Scientist: The target is a cytochrome b5 heme-binding domain-containing protein from Smittium: MPVASNKESGNRRLPRFARLKPGHSHLDWIKLTTSNVDLRGVDSIRPYSLEEVSKHNKRSDCWMIINNRIYNVTPYLPFHPGGKGELMRAAGKDGTQLFMEYHSWVNPHSMLKACLVGFLS

The starting minibinder is: EITDEEFEAFMKDPEAIEKYVYELLEEIENAGGDEKVRREAIEDLRILKKAMEIYGVDFPGFHYLIALLQ

This is the structural model for those sequences.
């Protein structure tokens, strides 16, 4: 039997999520955050100034402002579609427009909730 | 393996999502004492629940089904 016809008949046949090998897809990010993991890297959520946020501008320590909320996006960087430092263009800055260009139909807070460090004030 | 494009297409298809959910629930019901099968299907549903929150997807009865997972 042709393998191609089996692939076509499997339009609803997503692989079982729990059995997928770890990687850096959107699904892999969702799997990571489903465990209620805390990726914030801070003791508590609080307000920050633009100057404070701007210090977190390295691949190893990257914060981003999205819709007035501040996220530690360091652990998310490997999972970002397009990959290669595109998100770093807004490291330590307001990256709302940049993020929404790649994720125009997802809720950013729902995607990044595990990384929330605070809000701009 | 699944590409981001395949996953996003699935998340835009509420009928496919609902069918997937019912298949997992049936697997849980038919697992008997096989804890590994039951646990994996429940984990898939939890992952899907999070994905649905991110993509803004809902269908009637979904929150009831998720409540059964505890």
């Amino acid at each position: 039997m042709p393998v191609a016809s089996n692939k076509e008949s499997g339009n609803r046949r997503l692989p079982r999520f729990a059995r997928l090998k770890p990687g850096h897809s959107h699904l892999d990010w969702i799997k990571l955050t489903t465990s209620n993991v805390d990726l914030r890297g801070v003791d508590s959520i609080r307000p920050y100034s633009l100057e404070e946020v701007s210090k977190h501008n390295k691949r190893s320590d990257c914060w981003m402002i999205i819709n007035n909320r501040i996220y530690n996006v360091t652990p998310y960087l490997p999972f970002h579609p397009g990959g290669k430092g595109e998100l770093m263009r807004a490291a330590g800055k307001d990256g709302t427009q940049l993020f929404m260009e790649y994720h125009s139909w997802v809720n950013p807070h729902s995607m990044l909730k595990a990384c929330l460090v605070g809000f701009l004030s | 393996e699944i590409t981001d494009e395949e996953f996003e297409a699935f998340m835009k298809d509420p009928e496919a999502i609902e069918k997937y959910v019912y298949e997992l629930l049936e697997e849980i019901e038919n697992a008997g004492g096989d804890e590994k099968v039951r646990r994996e299907a429940i984990e898939d549903l939890r992952i899907l629940k999070k994905a649905m929150e991110i993509y803004g997807v809902d269908f009637p009865g979904f929150h009831y089904l998720i409540a059964l997972l505890q």

Everything said here about structures and binding comes from computational prediction, not measurement.

The binder's D44, on helix 3, packs against target R16 and F17, salt-bridges to R16 and hydrogen-bonds to the backbone of F17 and A18. Would D44Y be an upgrade?

Colleague: No, a predicted downgrade, with no reliable bound arrangement. Bulky, neutral tyrosine probably cannot replace a small carboxylate that pairs with both arginine and backbone. The starting design remains the template, the best so far.

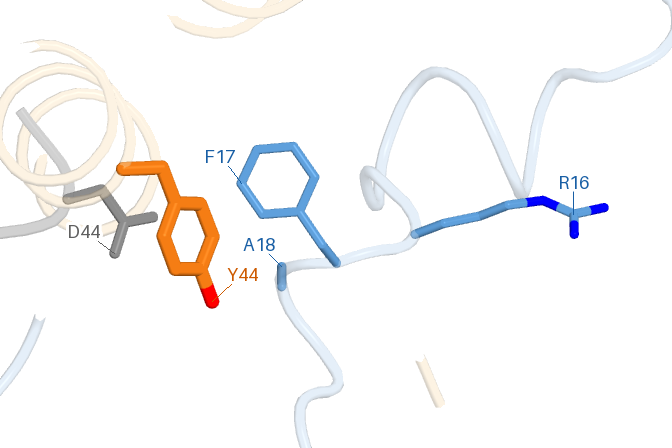
D44Y beside target R16, F17 and A18, with the old side chain gray, the new one orange and target residues blue. In every panel, a dashed line is a polar contact in that particular model; the text goes by what most predictions agree on, which may be fewer bonds.

Scientist: The next candidate combines E23D, E43D, E53Y and Y55M. Binder E23 has no steady partner, while on helix 3, E43 touches target A18, E53 grazes S110, and Y55 lies against W105 and V106. Is the hold reduced?

Colleague: Yes, the predicted hold is reduced, and the placement is uncertain. Losing the Y55 ring may matter, but no substitution is isolated.

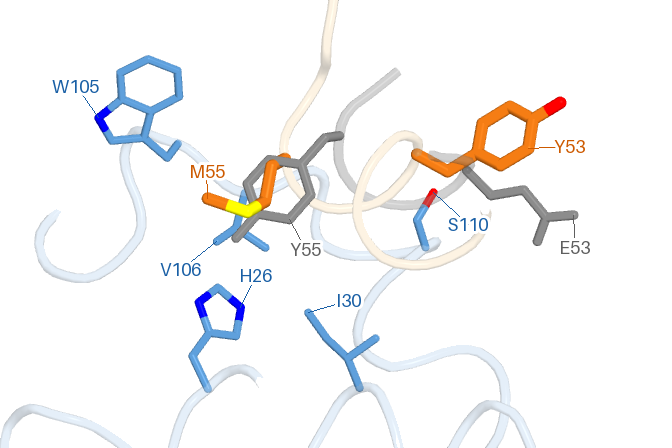
Y55M and E53Y near target W105, V106 and S110.

Scientist: Take I2V, K19N, L48D and Y55E. Binder I2 touches target L14 and P15, K19 sits near positive R12, L48 meets F17, and Y55 meets W105 and V106. A weaker or stronger partner?

Colleague: Far weaker, the prediction suggests, with no convincing docking. Putting carboxylates against hydrophobic groups is a plausible cause, though any of the substitutions could contribute.

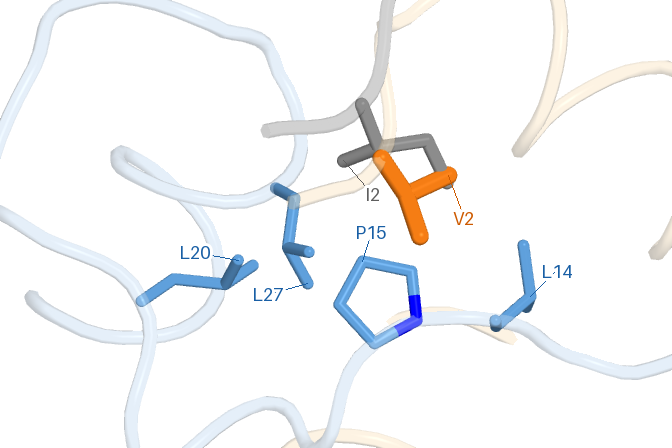
I2V laid onto the earlier pose, near target L14 and P15.

Scientist: Binder F10, on helix 1, rests against target L14. Summarise the consequence of F10Y.

Colleague: Essentially unaltered predicted binding, so the template stays. Tyrosine touches target R12, R13 and L14 and hydrogen-bonds to the R13 backbone. Binder Y20 also gains contacts, but I2 loses target L14 and E43 loses target A18, perhaps cancelling the benefit.

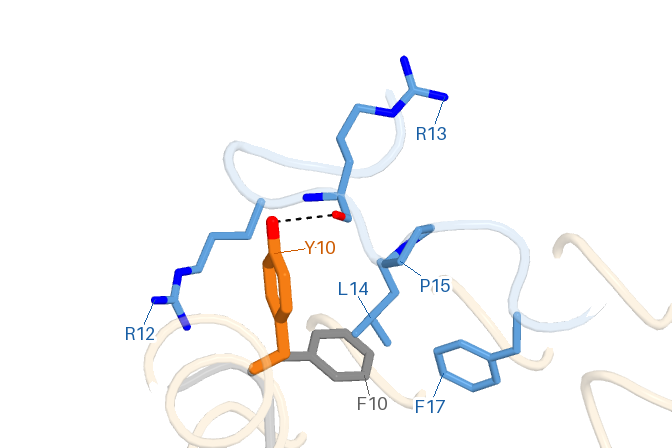
F10Y beside target R12, R13 and L14.

Scientist: Binder K12, also on helix 1, leans on target W105. K12M: keep or toss?

Colleague: Either, as predicted binding is about the same; the template retains lysine. Methionine touches the same tryptophan, presumably much as lysine's hydrocarbon stem does.

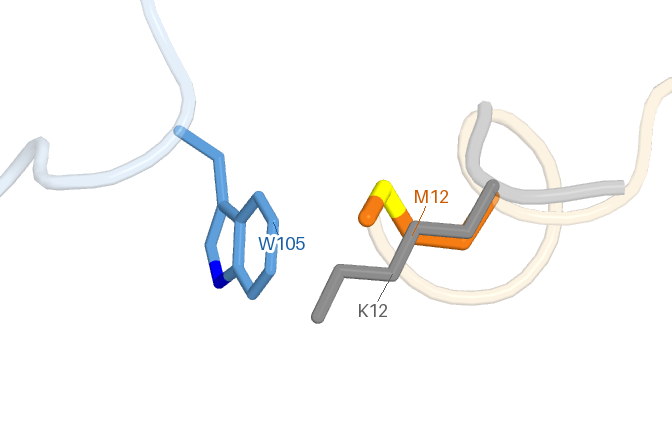
K12M beside target W105.

Scientist: Binder E23, on helix 2, has no steady target contact. Does E23R weaken binding?

Colleague: No, it is predicted to strengthen it, and this becomes the template. Arginine hydrogen-bonds to the target's L14 backbone, probably helped by its reach and by donor groups that glutamate lacks. Binder F10 and Y20 add contacts with target F17, as D44 does with target A18.

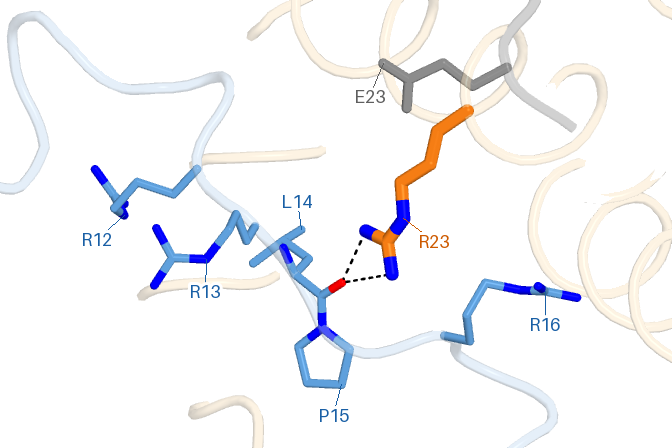
E23R beside target R13, L14 and R16.

Scientist: Suppose someone swaps in E1D, M11A, A16G and V57I. Binder E1 brushes target P15 and L20, M11 touches target W105, and the other positions lack steady partners. An upgrade?

Colleague: No, a large predicted downgrade, without a dependable pose. Alanine may give up tryptophan packing and glycine may loosen helix 2, but their effects cannot be separated.

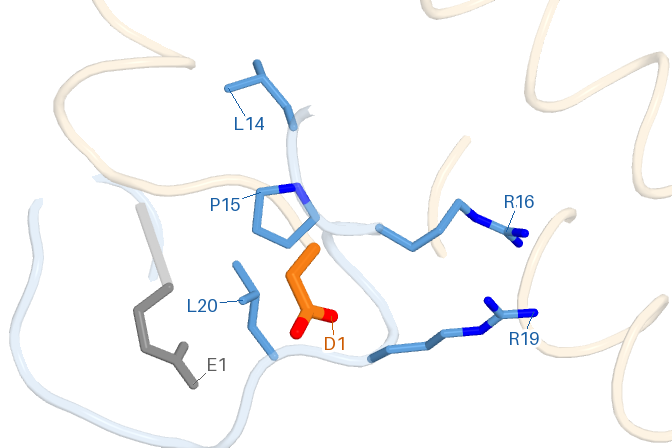
E1D laid onto the earlier pose, near target P15 and L20.

Scientist: Binder L48, on helix 3, now only grazes target F17. Does L48V reduce the hold?

Colleague: No, the modelled hold is about the same, and leucine stays. Valine packs against F17, suggesting that a smaller hydrophobic side chain suffices.

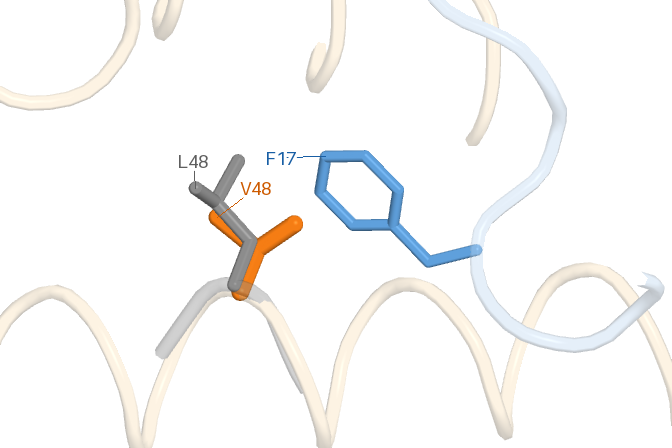
L48V beside target F17.

Scientist: Binder F7, on helix 1, nestles among target F17, L27 and I30, and binder E40 salt-bridges to target R19. Is F7Q with E40Q a weaker or stronger partner?

Colleague: Far weaker in the prediction, with no settled placement. Losing aromatic packing, losing the charge pair, or both could explain it.

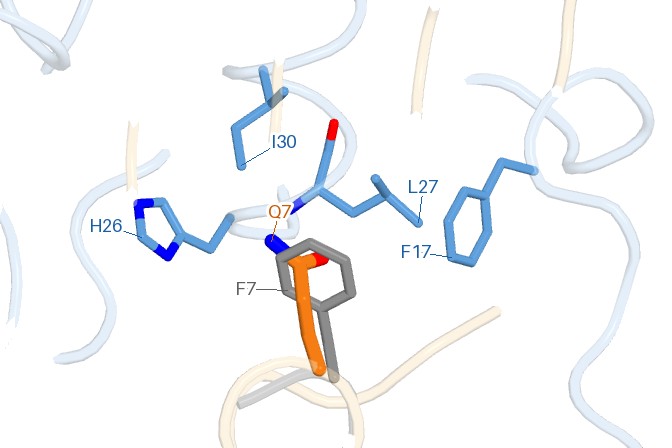
F7Q laid onto the earlier pose, among target F17, H26, L27 and I30.

Scientist: Binder K19 skims target N11, and R23 bonds to the target's L14 backbone. Summarise K19R with R23E.

Colleague: Reduced predicted binding. The new arginine still only skims N11, while the glutamate trades the backbone bond for a salt bridge with target R13. Given the earlier gain from E23R, reversing it is the likelier cause, despite the attractive charge pair.

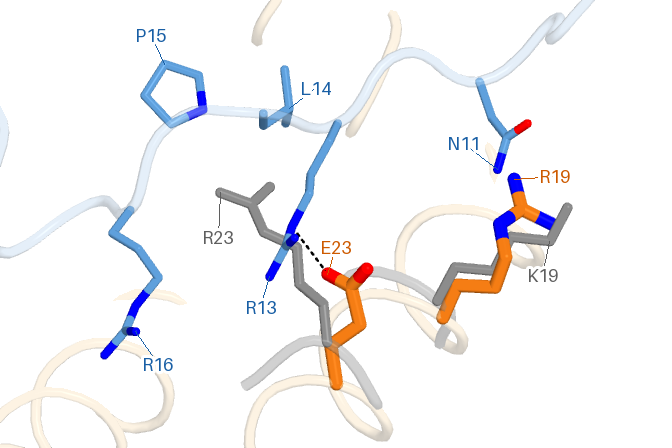
R23E and K19R near target N11, R13 and L14.

Scientist: Binder K50, on helix 3, touches target I30 and sits near the target's positive K113. K50R: keep or toss?

Colleague: Keep; predicted binding improves, giving a new template. Arginine packs against target I30, T33 and T34, and hydrogen-bonds to the T33 side chain and the backbones of T33, S110 and M111. K113 remains close, so the gain probably comes from the branched guanidinium reaching several acceptors.

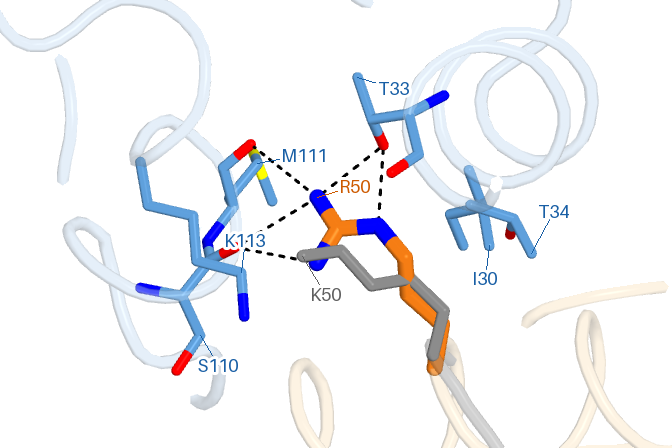
K50R among target I30, T33, T34, S110, M111 and K113.

Scientist: Consider E8H, F59S, G61L and Y64F. Binder E8 brushes target W105; the rest, in a loop and helix 4, have no steady target contact. Does this candidate weaken binding?

Colleague: No, computed binding strengthens, and all four enter the template. Binder H8 and F7 now pack against target H26, while E40 and D44 add contacts with target R16 and F17. The other substitutions still lack partners and might help the fold, so H8 cannot take sole credit.

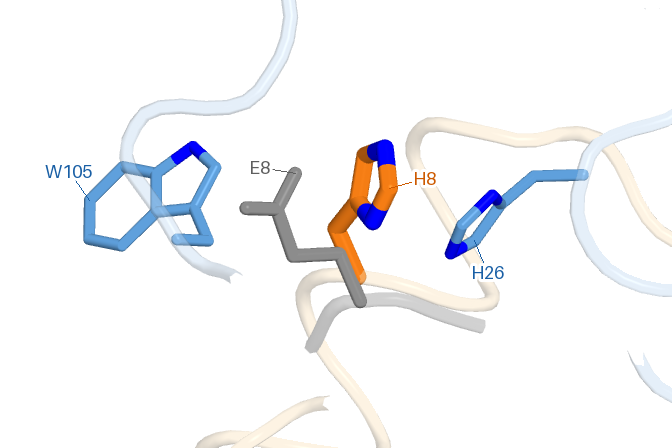
E8H near target H26 and W105.

Scientist: Now E1D, F10Y, K12I and I54L. Binder E1 grazes target P15 and L20, F10 touches target L14 and F17, and K12 now has no steady partner. Binder I54 sits among target I30, V106, S110 and M111, with a backbone bond to N107. Would that be an upgrade?

Colleague: No, a large predicted downgrade, with the pose unresolved. F10Y and a different substitution at position 12 are tolerated in the starting design, so suspicion falls partly on leucine's shape at 54. However, E1D also appears in another poor candidate.

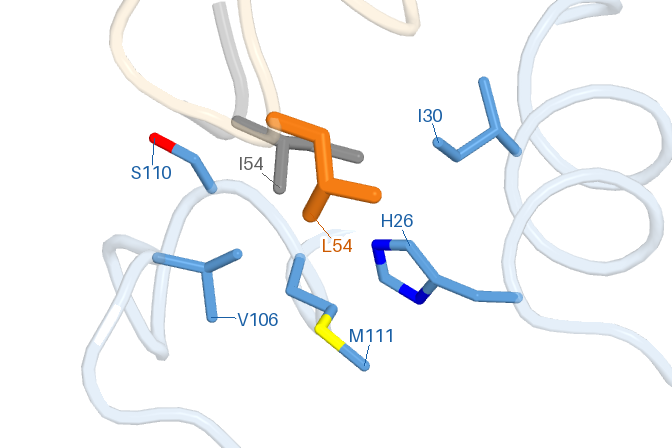
I54L laid onto the earlier pose, among target I30, V106, S110 and M111.

Scientist: Binder D13, in a loop, makes no lasting target contact. Does D13E loosen the hold?

Colleague: No, the predicted hold hardly changes, and aspartate stays. Glutamate just reaches target S9, and binder R23 stops packing against target R13. The position seems peripheral.

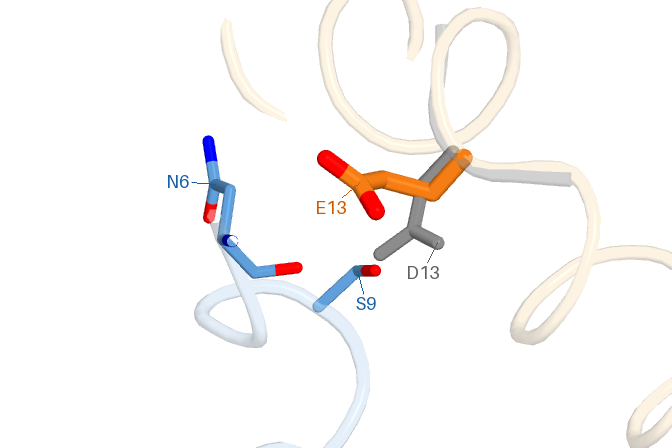
D13E near target N6 and S9.

Scientist: Take D4Y, K12I, E15K and R50F. Binder D4 touches target H26 and bonds to its backbone, R50 has its network around target T33, and K12 and E15 lack steady partners. Weaker or stronger?

Colleague: Much weaker, as modelled, with no trustworthy pose. Phenylalanine cannot supply arginine's hydrogen bonds, and tyrosine may disrupt the H26 contact; either could be responsible.

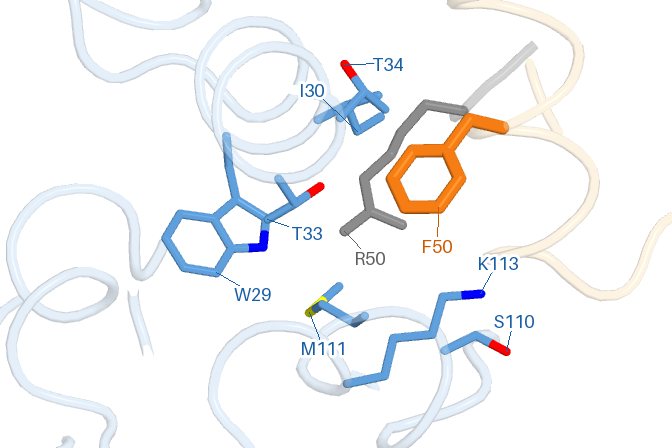
R50F among target I30, T33, S110 and M111.

Scientist: Binder E26, on helix 2, has no steady contact, and E43 touches target A18. Summarise E26K with E43L.

Colleague: Enhanced predicted binding, and both join the template. Leucine still touches A18 and lysine finds no partner, so the contacts do not explain the gain. Leucine may suit alanine's methyl group better, or lysine may stabilise its own helix.

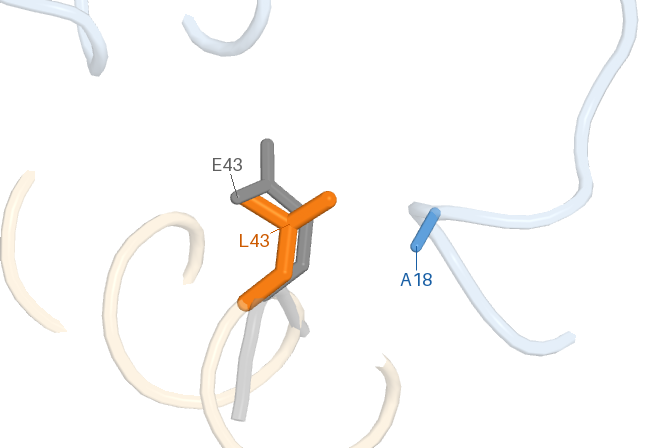
E43L beside target A18.

Scientist: Binder F7 now contacts target F17, H26, L27 and I30. F7Y: keep or toss?

Colleague: Toss; predicted binding worsens sharply. The pose shifts and tyrosine retains only L27. Binder F10 loses target L14 and F17, and Y20 loses its bond to the F17 backbone. This snug, largely hydrophobic site probably cannot accommodate the added hydroxyl.

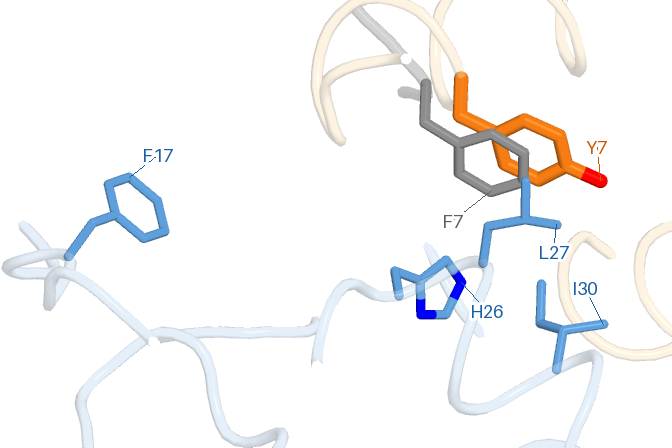
F7Y with target F17, H26, L27 and I30.

Scientist: Which design is best overall?

Colleague: The one carrying E8H, E23R, E26K, E43L, K50R, F59S, G61L and Y64F, predicted with a confident interface to bind far better than the start: EITDEEFHAFMKDPEAIEKYVYRLLKEIENAGGDEKVRREAILDLRILKRAMEIYGVDSPLFHFLIALLQ

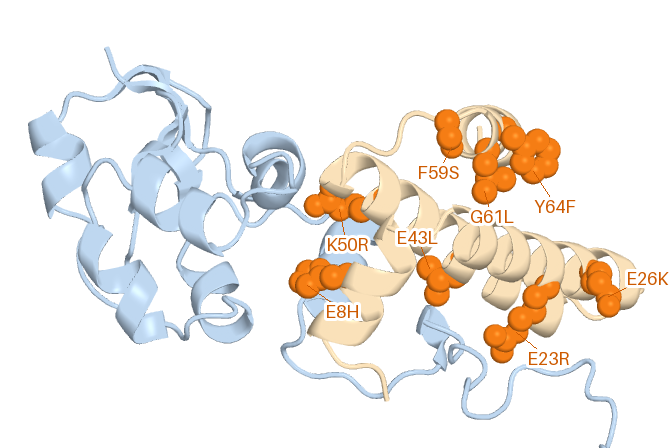
The final complex, with the target pale blue, the binder pale orange and side chains that differ from the start as orange spheres.

Scientist: What does this target want from a binder?

Colleague: The predictions favor hydrophobic packing around target F17, L27 and I30, supplied by binder F7, F10, I47 and I54, with H8 and Y55 against target H26. They favor carboxylates at binder positions 27, 40 and 44 facing target R16 and R19, with D44 and D4 also bonding to target backbone. Arginines at binder positions 23 and 50 reach the target's backbone too, and each improves predicted binding on its own.

Tyrosine at binder position 7 or 44 is clearly disfavored. Charges at 48 and 55, leucine at 54 and phenylalanine at 50 also look risky, although that evidence comes only from combined substitutions.